Fitting a two-helix minibinder to glutathione S-transferase GST-6.0

The site on glutathione S-transferase GST-6.0 poses a problem of mixed chemistry. It is mostly helical, with aromatic and aliphatic side chains lying among polar and charged ones. A binder has to cover the greasy parts without leaving polar groups stranded away from water.

The target sequence is: MQYLADLRPESGLAPPAGSWARVRLQEWLNFITSEIHAGSALLFNQALPDAVLSLFREKLFRRFDFLQDTLAEKAFLMGPSFSVADAYLFTVLGWCKFFSIELDRWPALVAYRANISARRAVQAALRAEATQ

The starting design, a 65-residue minibinder, is: SEEEREVLARYLEGFKEVLDMVDEMLERLDDDDDDDNEEVKRSLRRAKRIIERSARLFAAIVANA

In silico complex, binder last:
């Protein structure tokens, strides 16, 4: 993929292999994959019964409650530094508009998304995708 | 780093897996000649575009970091 070929090894998006920070990053990536990405993806299937969609929505909301508590205390998932986990979470949180989920219930998530969105690299990516 | 590229490839495949799931749902609805399915199919096609865009956005954010 063209975007993967443009990755810079010295970007600092992931800590060194074998470090405690790398273990923490992997924990965040696993959480986002299973609870946010996969949990949100179920909501795309609007042929499911309303009762099933409601259960999936409520499970997702409990995960947002967890993120609210975490991000009330930290600028990024790993603490003070932006990482690939933040890029991933930011991207998947963008699906909430499609599901008609208002994030104003979780003000730390709203602030987090605004903070990530304001980064120069993210603004460049958003502009590139807006012209598509 | 090569490790960062491998991580990104795995998570981009996660987006592809969701797209495959949506395609499977669309195929089942096309095989079912129920006219009531047209609104659901339109919604799933829109979801597909959103998922594709988010995968490109993720890759672009990481590349520009």
């Amino acid at each position: 993929m063209q975007y993967l070929a443009d990755l810079r090894p010295e970007s600092g998006l992931a800590p060194p292999a074998g470090s405690w920070a790398r273990v923490r990053l992997q924990e965040w990536l696993n959480f986002i994959t299973s609870e946010i990405h996969a949990g949100s993806a179920l909501l795309f299937n609007q042929a499911l019964p309303d009762a099933v969609l409601s259960l999936f929505r409520e499970k997702l909301f409990r995960r947002f409650d967890f993120l609210q508590d975490t991000l009330a205390e930290k600028a990024f998932l790993m603490g003070p530094s932006f990482s690939v986990a933040d890029a991933y979470l930011f991207t998947v949180l963008g699906w909430c508009k499609f599901f008609s989920i208002e994030l104003d219930r979780w003000p730390a998530l709203v602030a987090y998304r605004a903070n990530i969105s304001a980064r120069r690299a993210v603004q460049a990516a958003l502009r590139a995708e807006a012209t598509q | 780093s090569e490790e960062e590229r491998e991580v990104l490839a795995r998570y981009l495949e996660g987006f592809k897996e969701v797209l495959d799931m949506v395609d499977e749902m669309l195929e089942r609805l096309d095989d079912d000649d129920d006219d009531d399915n047209e609104e659901v199919k339109r919604s799933l096609r829109r979801a597909k575009r959103i998922i594709e865009r988010s995968a490109r956005l993720f890759a672009a954010i990481v590349a520009n970091a």

Every structure here is a prediction, and every effect on binding is computed from those structures rather than measured. Swaps are always in the binder. Each mutant is built on and compared with the template, meaning the best design so far.

What does R5->Q do? R5, in the binder's first helix, has no lasting contact with the target. The calculation is indifferent to the swap. Glutamine finds no partner either, so the charge here seems to matter little, and R5 stays.

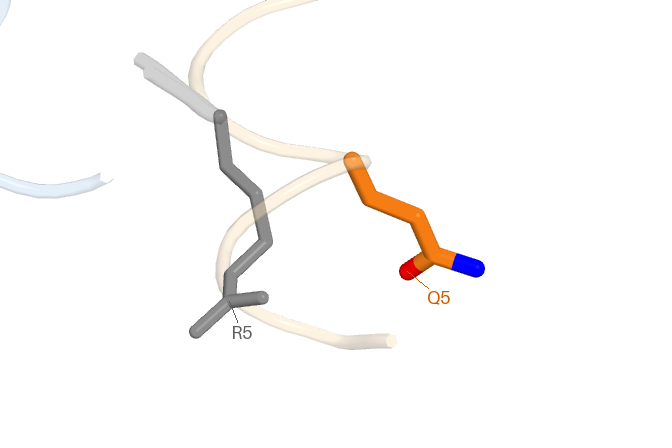
R5->Q, with the old binder laid onto the new pose and no target residue near enough to draw; close-ups show old side chains in gray, new ones in orange and target residues in blue. Dashes in these pictures mark polar contacts in a single prediction; the text counts only contacts that most of the models share.

How does S54->G fare? S54, in the second helix, lies against the target's W95 and hydrogen bonds to it. The result is a predicted loss, and the mutant cannot be placed on the target with confidence. Glycine gives up the hydroxyl and tends to loosen helices, and either could be responsible.

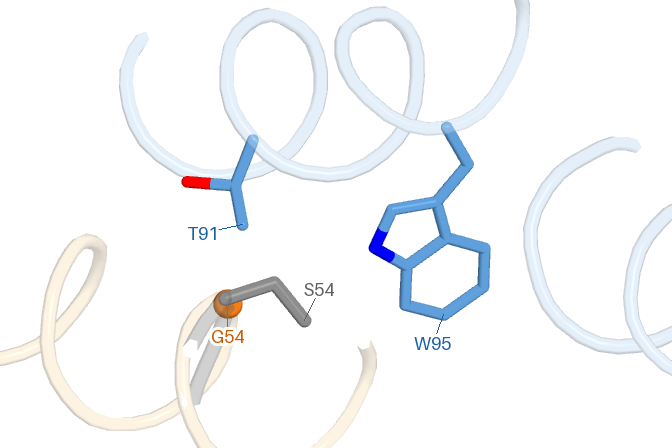
S54->G beside target T91 and W95.

What about A65->S, at the binder's C-terminus? The alanine rests against target L13. This swap is favored by the calculation and enters the template. Serine only grazes target F82 and A121, but the neighboring binder N64 gains a hydrogen bond to the backbone of A121. The benefit may therefore be indirect, coming from how the helix end settles.

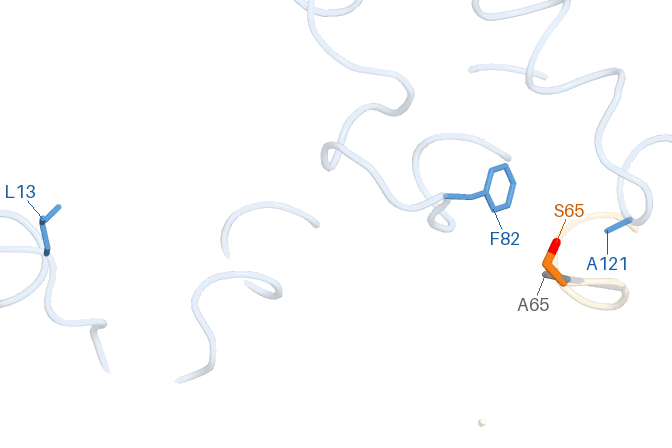
A65->S with target L13, F82 and A121.

What happens with F58->H? This second-helix phenylalanine nestles among target V84, A87, Y88 and T91. The swap brings a large predicted loss, with no reliable binding pose. Histidine is smaller and more polar, and its ring nitrogens are probably a poor match for this mostly nonpolar pocket. F58 is kept.

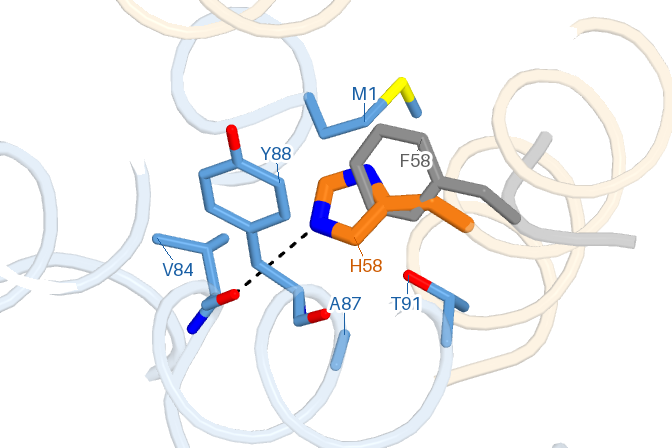
F58->H among target V84, A87, Y88 and T91.

And V7->I, in the first helix? The valine touches target V84. Here there is a predicted gain, and I7 joins the template. Isoleucine holds V84 and also reaches target L29, while binder Y11 picks up a hydrogen bond to target N30. The extra carbon plausibly fills spare room in a greasy patch.

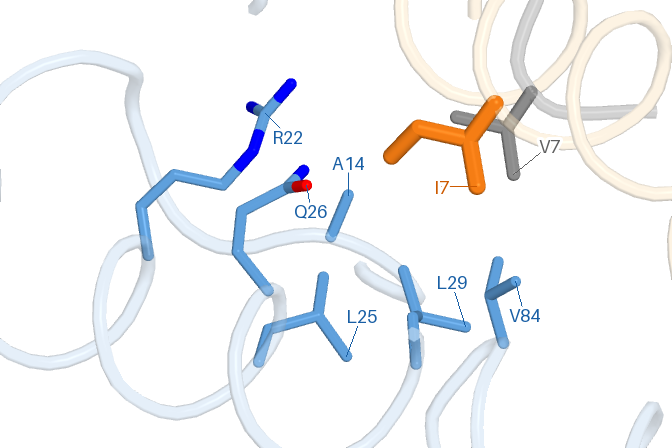
V7->I with target L25, Q26, L29 and V84.

Where does S43->K lead? S43, in the second helix, hydrogen bonds to Q46 in a target loop. Predicted binding is essentially unchanged, so the template stands. Lysine merely brushes Q46 and target F98, and binder L57 loses touch with target E129. The serine's hydrogen bond appears dispensable, perhaps because water competes for it at the edge of the site.

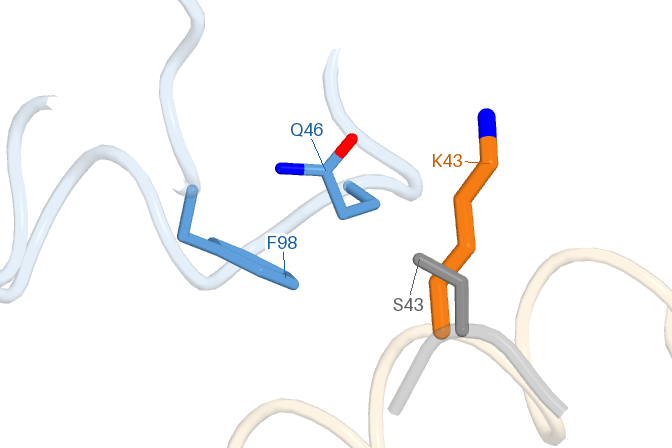
S43->K near target Q46 and F98.

What comes of Y11->L? In the first helix, the tyrosine spans target L29, T33 and Y88 and bonds to N30. The calculation finds little difference, and Y11 stays. Leucine keeps only Y88, and binder E4 leaves target L13, but binder V18 and M21 gain contact with target H37 and A41 respectively. Those adjustments may offset the missing ring.

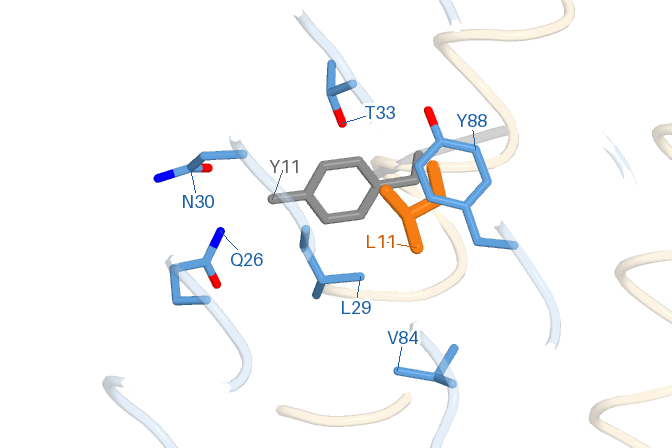
Y11->L with target L29, N30, T33 and Y88.

How about I51->L? This second-helix isoleucine sits against target F44 and W95. The swap is disfavored by the calculation. Leucine touches the same rings, yet binder V18 loses its contact with F44. Since the two side chains are isomers, the likely issue is shape, with the relocated branch disturbing nearby packing.

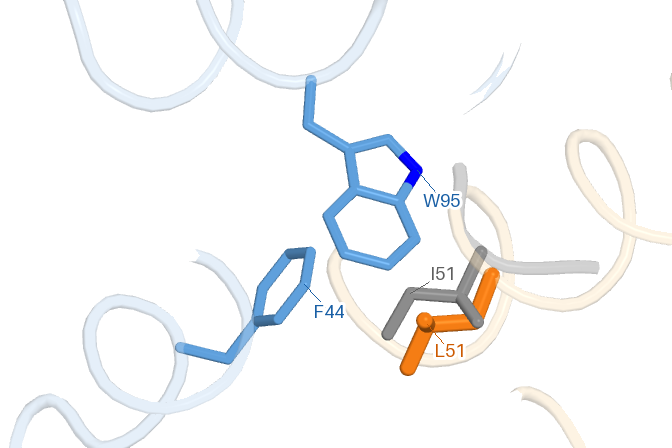
I51->L against target F44 and W95.

What does I7->Y/R56->T/N64->Y do? I7 contacts target L29 and V84. In the second helix, R56 forms a salt bridge with target E129, and N64 touches A121 and bonds to its backbone. Together the swaps give a predicted loss and are dropped. Y7 adds a hydrogen bond to target Q26, and Y64 spreads over target A121, A124, A125 and A128. However, the salt bridge and backbone bond disappear, binder Y11 leaves target N30 and T33, and binder L57 leaves E129. The lost polar pairings may outweigh the added surface, though no single swap can be blamed.

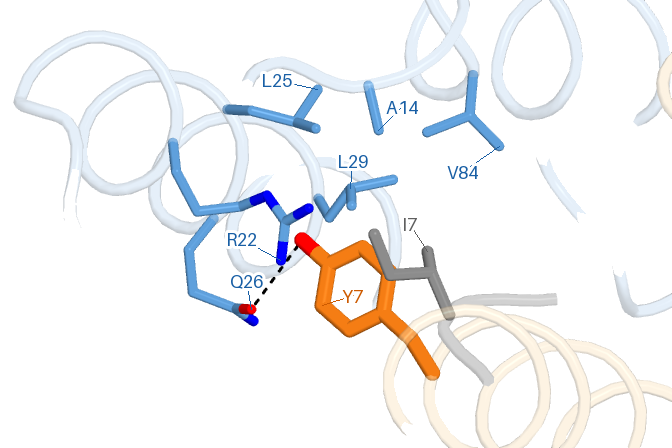
I7->Y with target Q26, L29 and V84.

How does I50->L turn out? I50, in the second helix, leans on target F98 alone. The calculation favors the leucine, which is carried forward. It touches target F44 and W95 as well as F98. Branching farther from the backbone probably lets it reach into this aromatic cluster, and leucine also suits helices well.

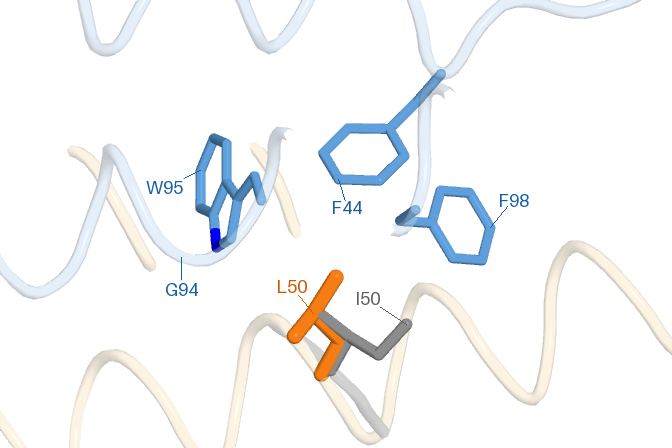
I50->L with target F44, W95 and F98.

What is the effect of S54->D? The serine still contacts and hydrogen bonds to target W95. A large predicted loss follows. Aspartate bonds to both W95 and target H37, but the pose shifts: binder F15 parts from W95, I7 from target L29 and Y11 from target T33. A charged group is probably costly to bury here, even with partners. With the glycine result, this suggests a spot suited to a small, neutral hydroxyl.

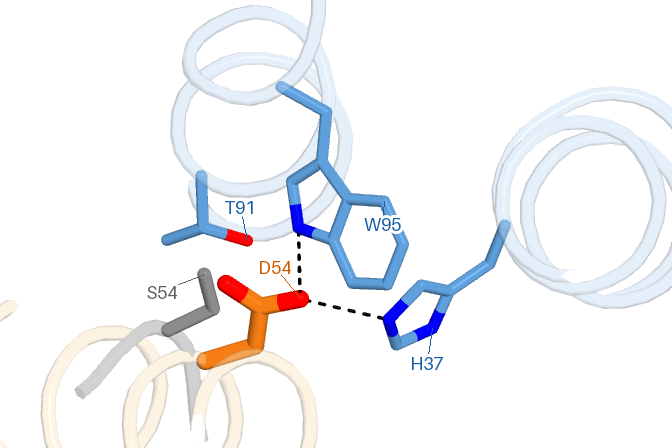
S54->D with target H37, T91 and W95.

What follows from R53->A? This second-helix arginine lies against target E129 without forming a salt bridge. The prediction hardly moves, and the template keeps R53. Alanine scarcely reaches E129, while binder M21 gains contact with target A41. The long side chain seems to contribute little, perhaps because R56 already pairs with the glutamate.

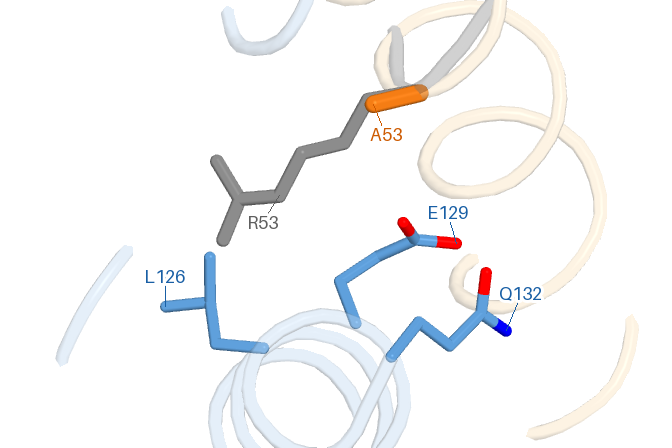
R53->A near target L126, E129 and Q132.

And G14->L? This first-helix glycine has only a glancing contact with target H37. The swap is neutral in the calculation and is not adopted. Leucine meets target T33 and its backbone hydrogen bonds to H37, but binder Y11 loses T33 and its bond to target N30. One set of contacts appears to have been traded for another.

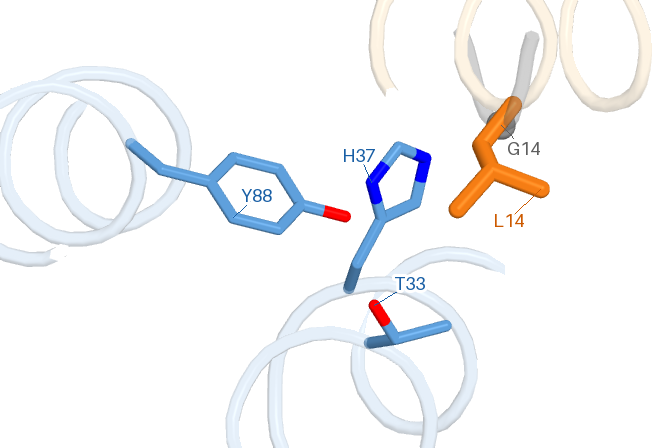
G14->L with target T33, H37 and Y88.

What happens with K16->E/I51->V/S54->G? K16, in the first helix, has no regular target partner, I51 touches target F44 and W95, and S54 bonds to W95. The combination is strongly disfavored by the calculation. E16 stays unengaged and V51 still meets both rings, but G54 loses W95 and only skims target T91. First-helix contacts also rearrange. S54->G alone was a predicted loss on an earlier template, and shrinking position 51 may compound it, but the shares cannot be separated.

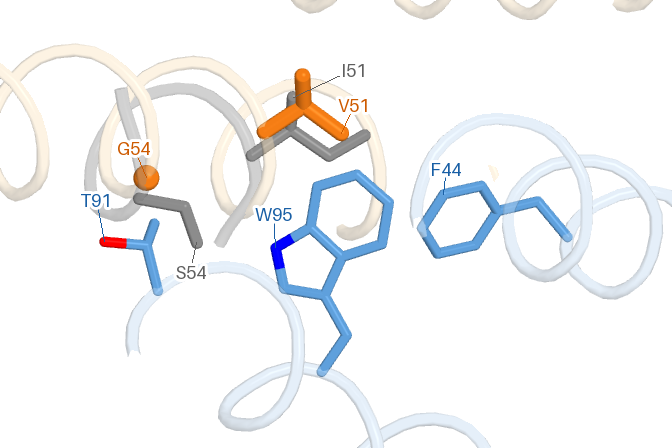
I51->V and S54->G with target F44, T91 and W95.

What about I51->A on its own? Again the starting point is isoleucine against target F44 and W95. Predicted binding drops sharply. Alanine loses F44 and is almost out of reach of W95, probably leaving a cavity. Taken with the leucine mutant, this suggests that both bulk and shape matter here.

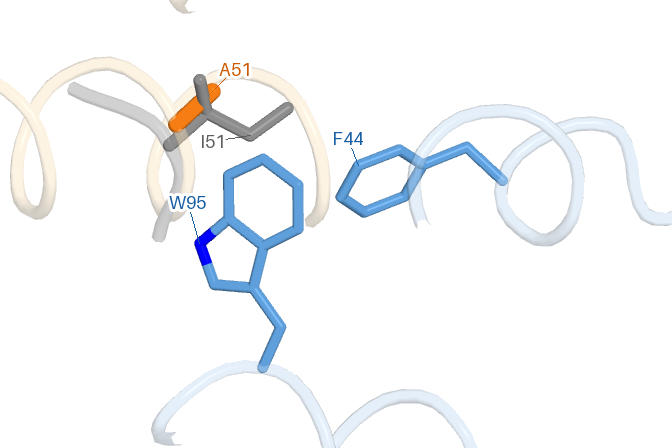
I51->A beside target F44 and W95.

How does V18->W fare? This first-helix valine fits among target A41, F44 and W95. The outcome is a large predicted loss. Tryptophan touches target H37, A41 and F44 but not W95. Binder I51 also loses W95, while binder M25 and S43 lose target N45 and Q46 respectively. The big ring probably props this end of the interface open, so V18 stays.

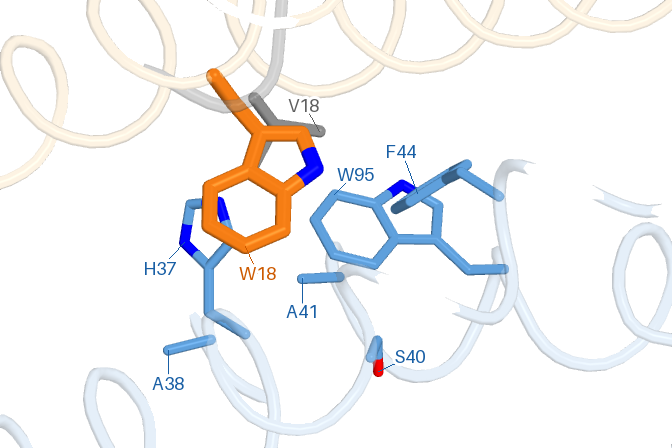
V18->W with target H37, A41, F44 and W95.

What does E4->L/Y11->L/R42->E do? E4, early in the first helix, touches target L13 and hydrogen bonds to its backbone. Y11 contacts target L29, N30, T33 and Y88, and R42, in the second helix, has no stable partner on the target. The set yields a predicted gain and becomes the template. L4 nestles against target L13 and V84, L11 keeps only Y88, E42 remains free, and binder I7 loses L29. Y11->L alone was neutral earlier, so the new nonpolar contact at position 4 is a plausible cause, but no mutant isolates it.

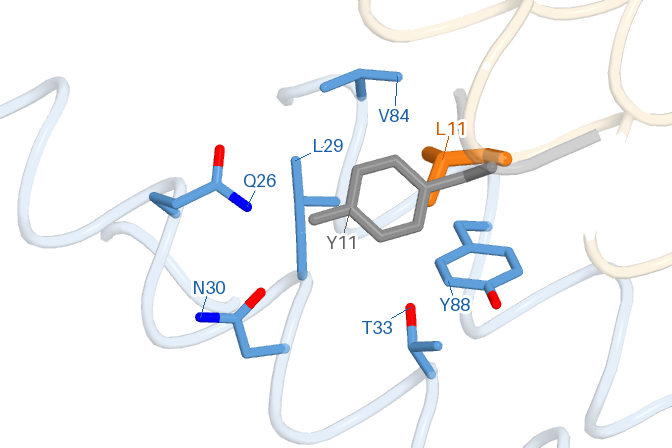
Y11->L with target L29, N30, T33 and Y88.

That mutant is the best overall, carrying E4->L/V7->I/Y11->L/R42->E/I50->L/A65->S. The calculation favors it over the start by a wide margin, and its interface is predicted with confidence.

The final sequence is: SEELREILARLLEGFKEVLDMVDEMLERLDDDDDDDNEEVKESLRRAKRLIERSARLFAAIVANS

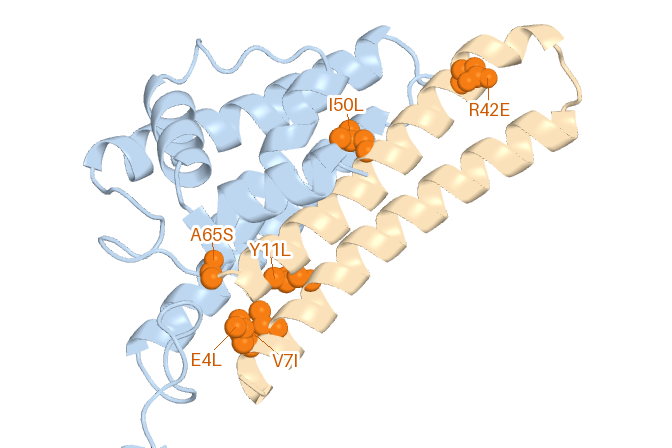
The final complex, with the target in pale blue, the binder in pale orange and side chains that differ from the start as orange spheres.

For this target, the predictions favor closely fitted nonpolar side chains around its F44, W95 and F98: a compact valine at binder position 18, leucine at 50 and isoleucine at 51. They favor a neutral serine at 54 to bond with W95, and phenylalanine at 58 for the pocket beside target Y88. Binder F15, L57 and I61 extend this surface in the model, though none was varied.

Toward the binder's termini, the calculation prefers isoleucine at 7, against target V84, and serine at 65, with leucine at 4 supported only as part of a set. The R56 salt bridge and N64 backbone bond look worth keeping, on similarly indirect evidence. Positions 5, 11, 14, 43 and 53 tolerate the swaps tried. What the predictions disfavor is a large ring at 18, a smaller or rebranched side chain at 51, glycine or a negative charge at 54, and a polar ring at 58.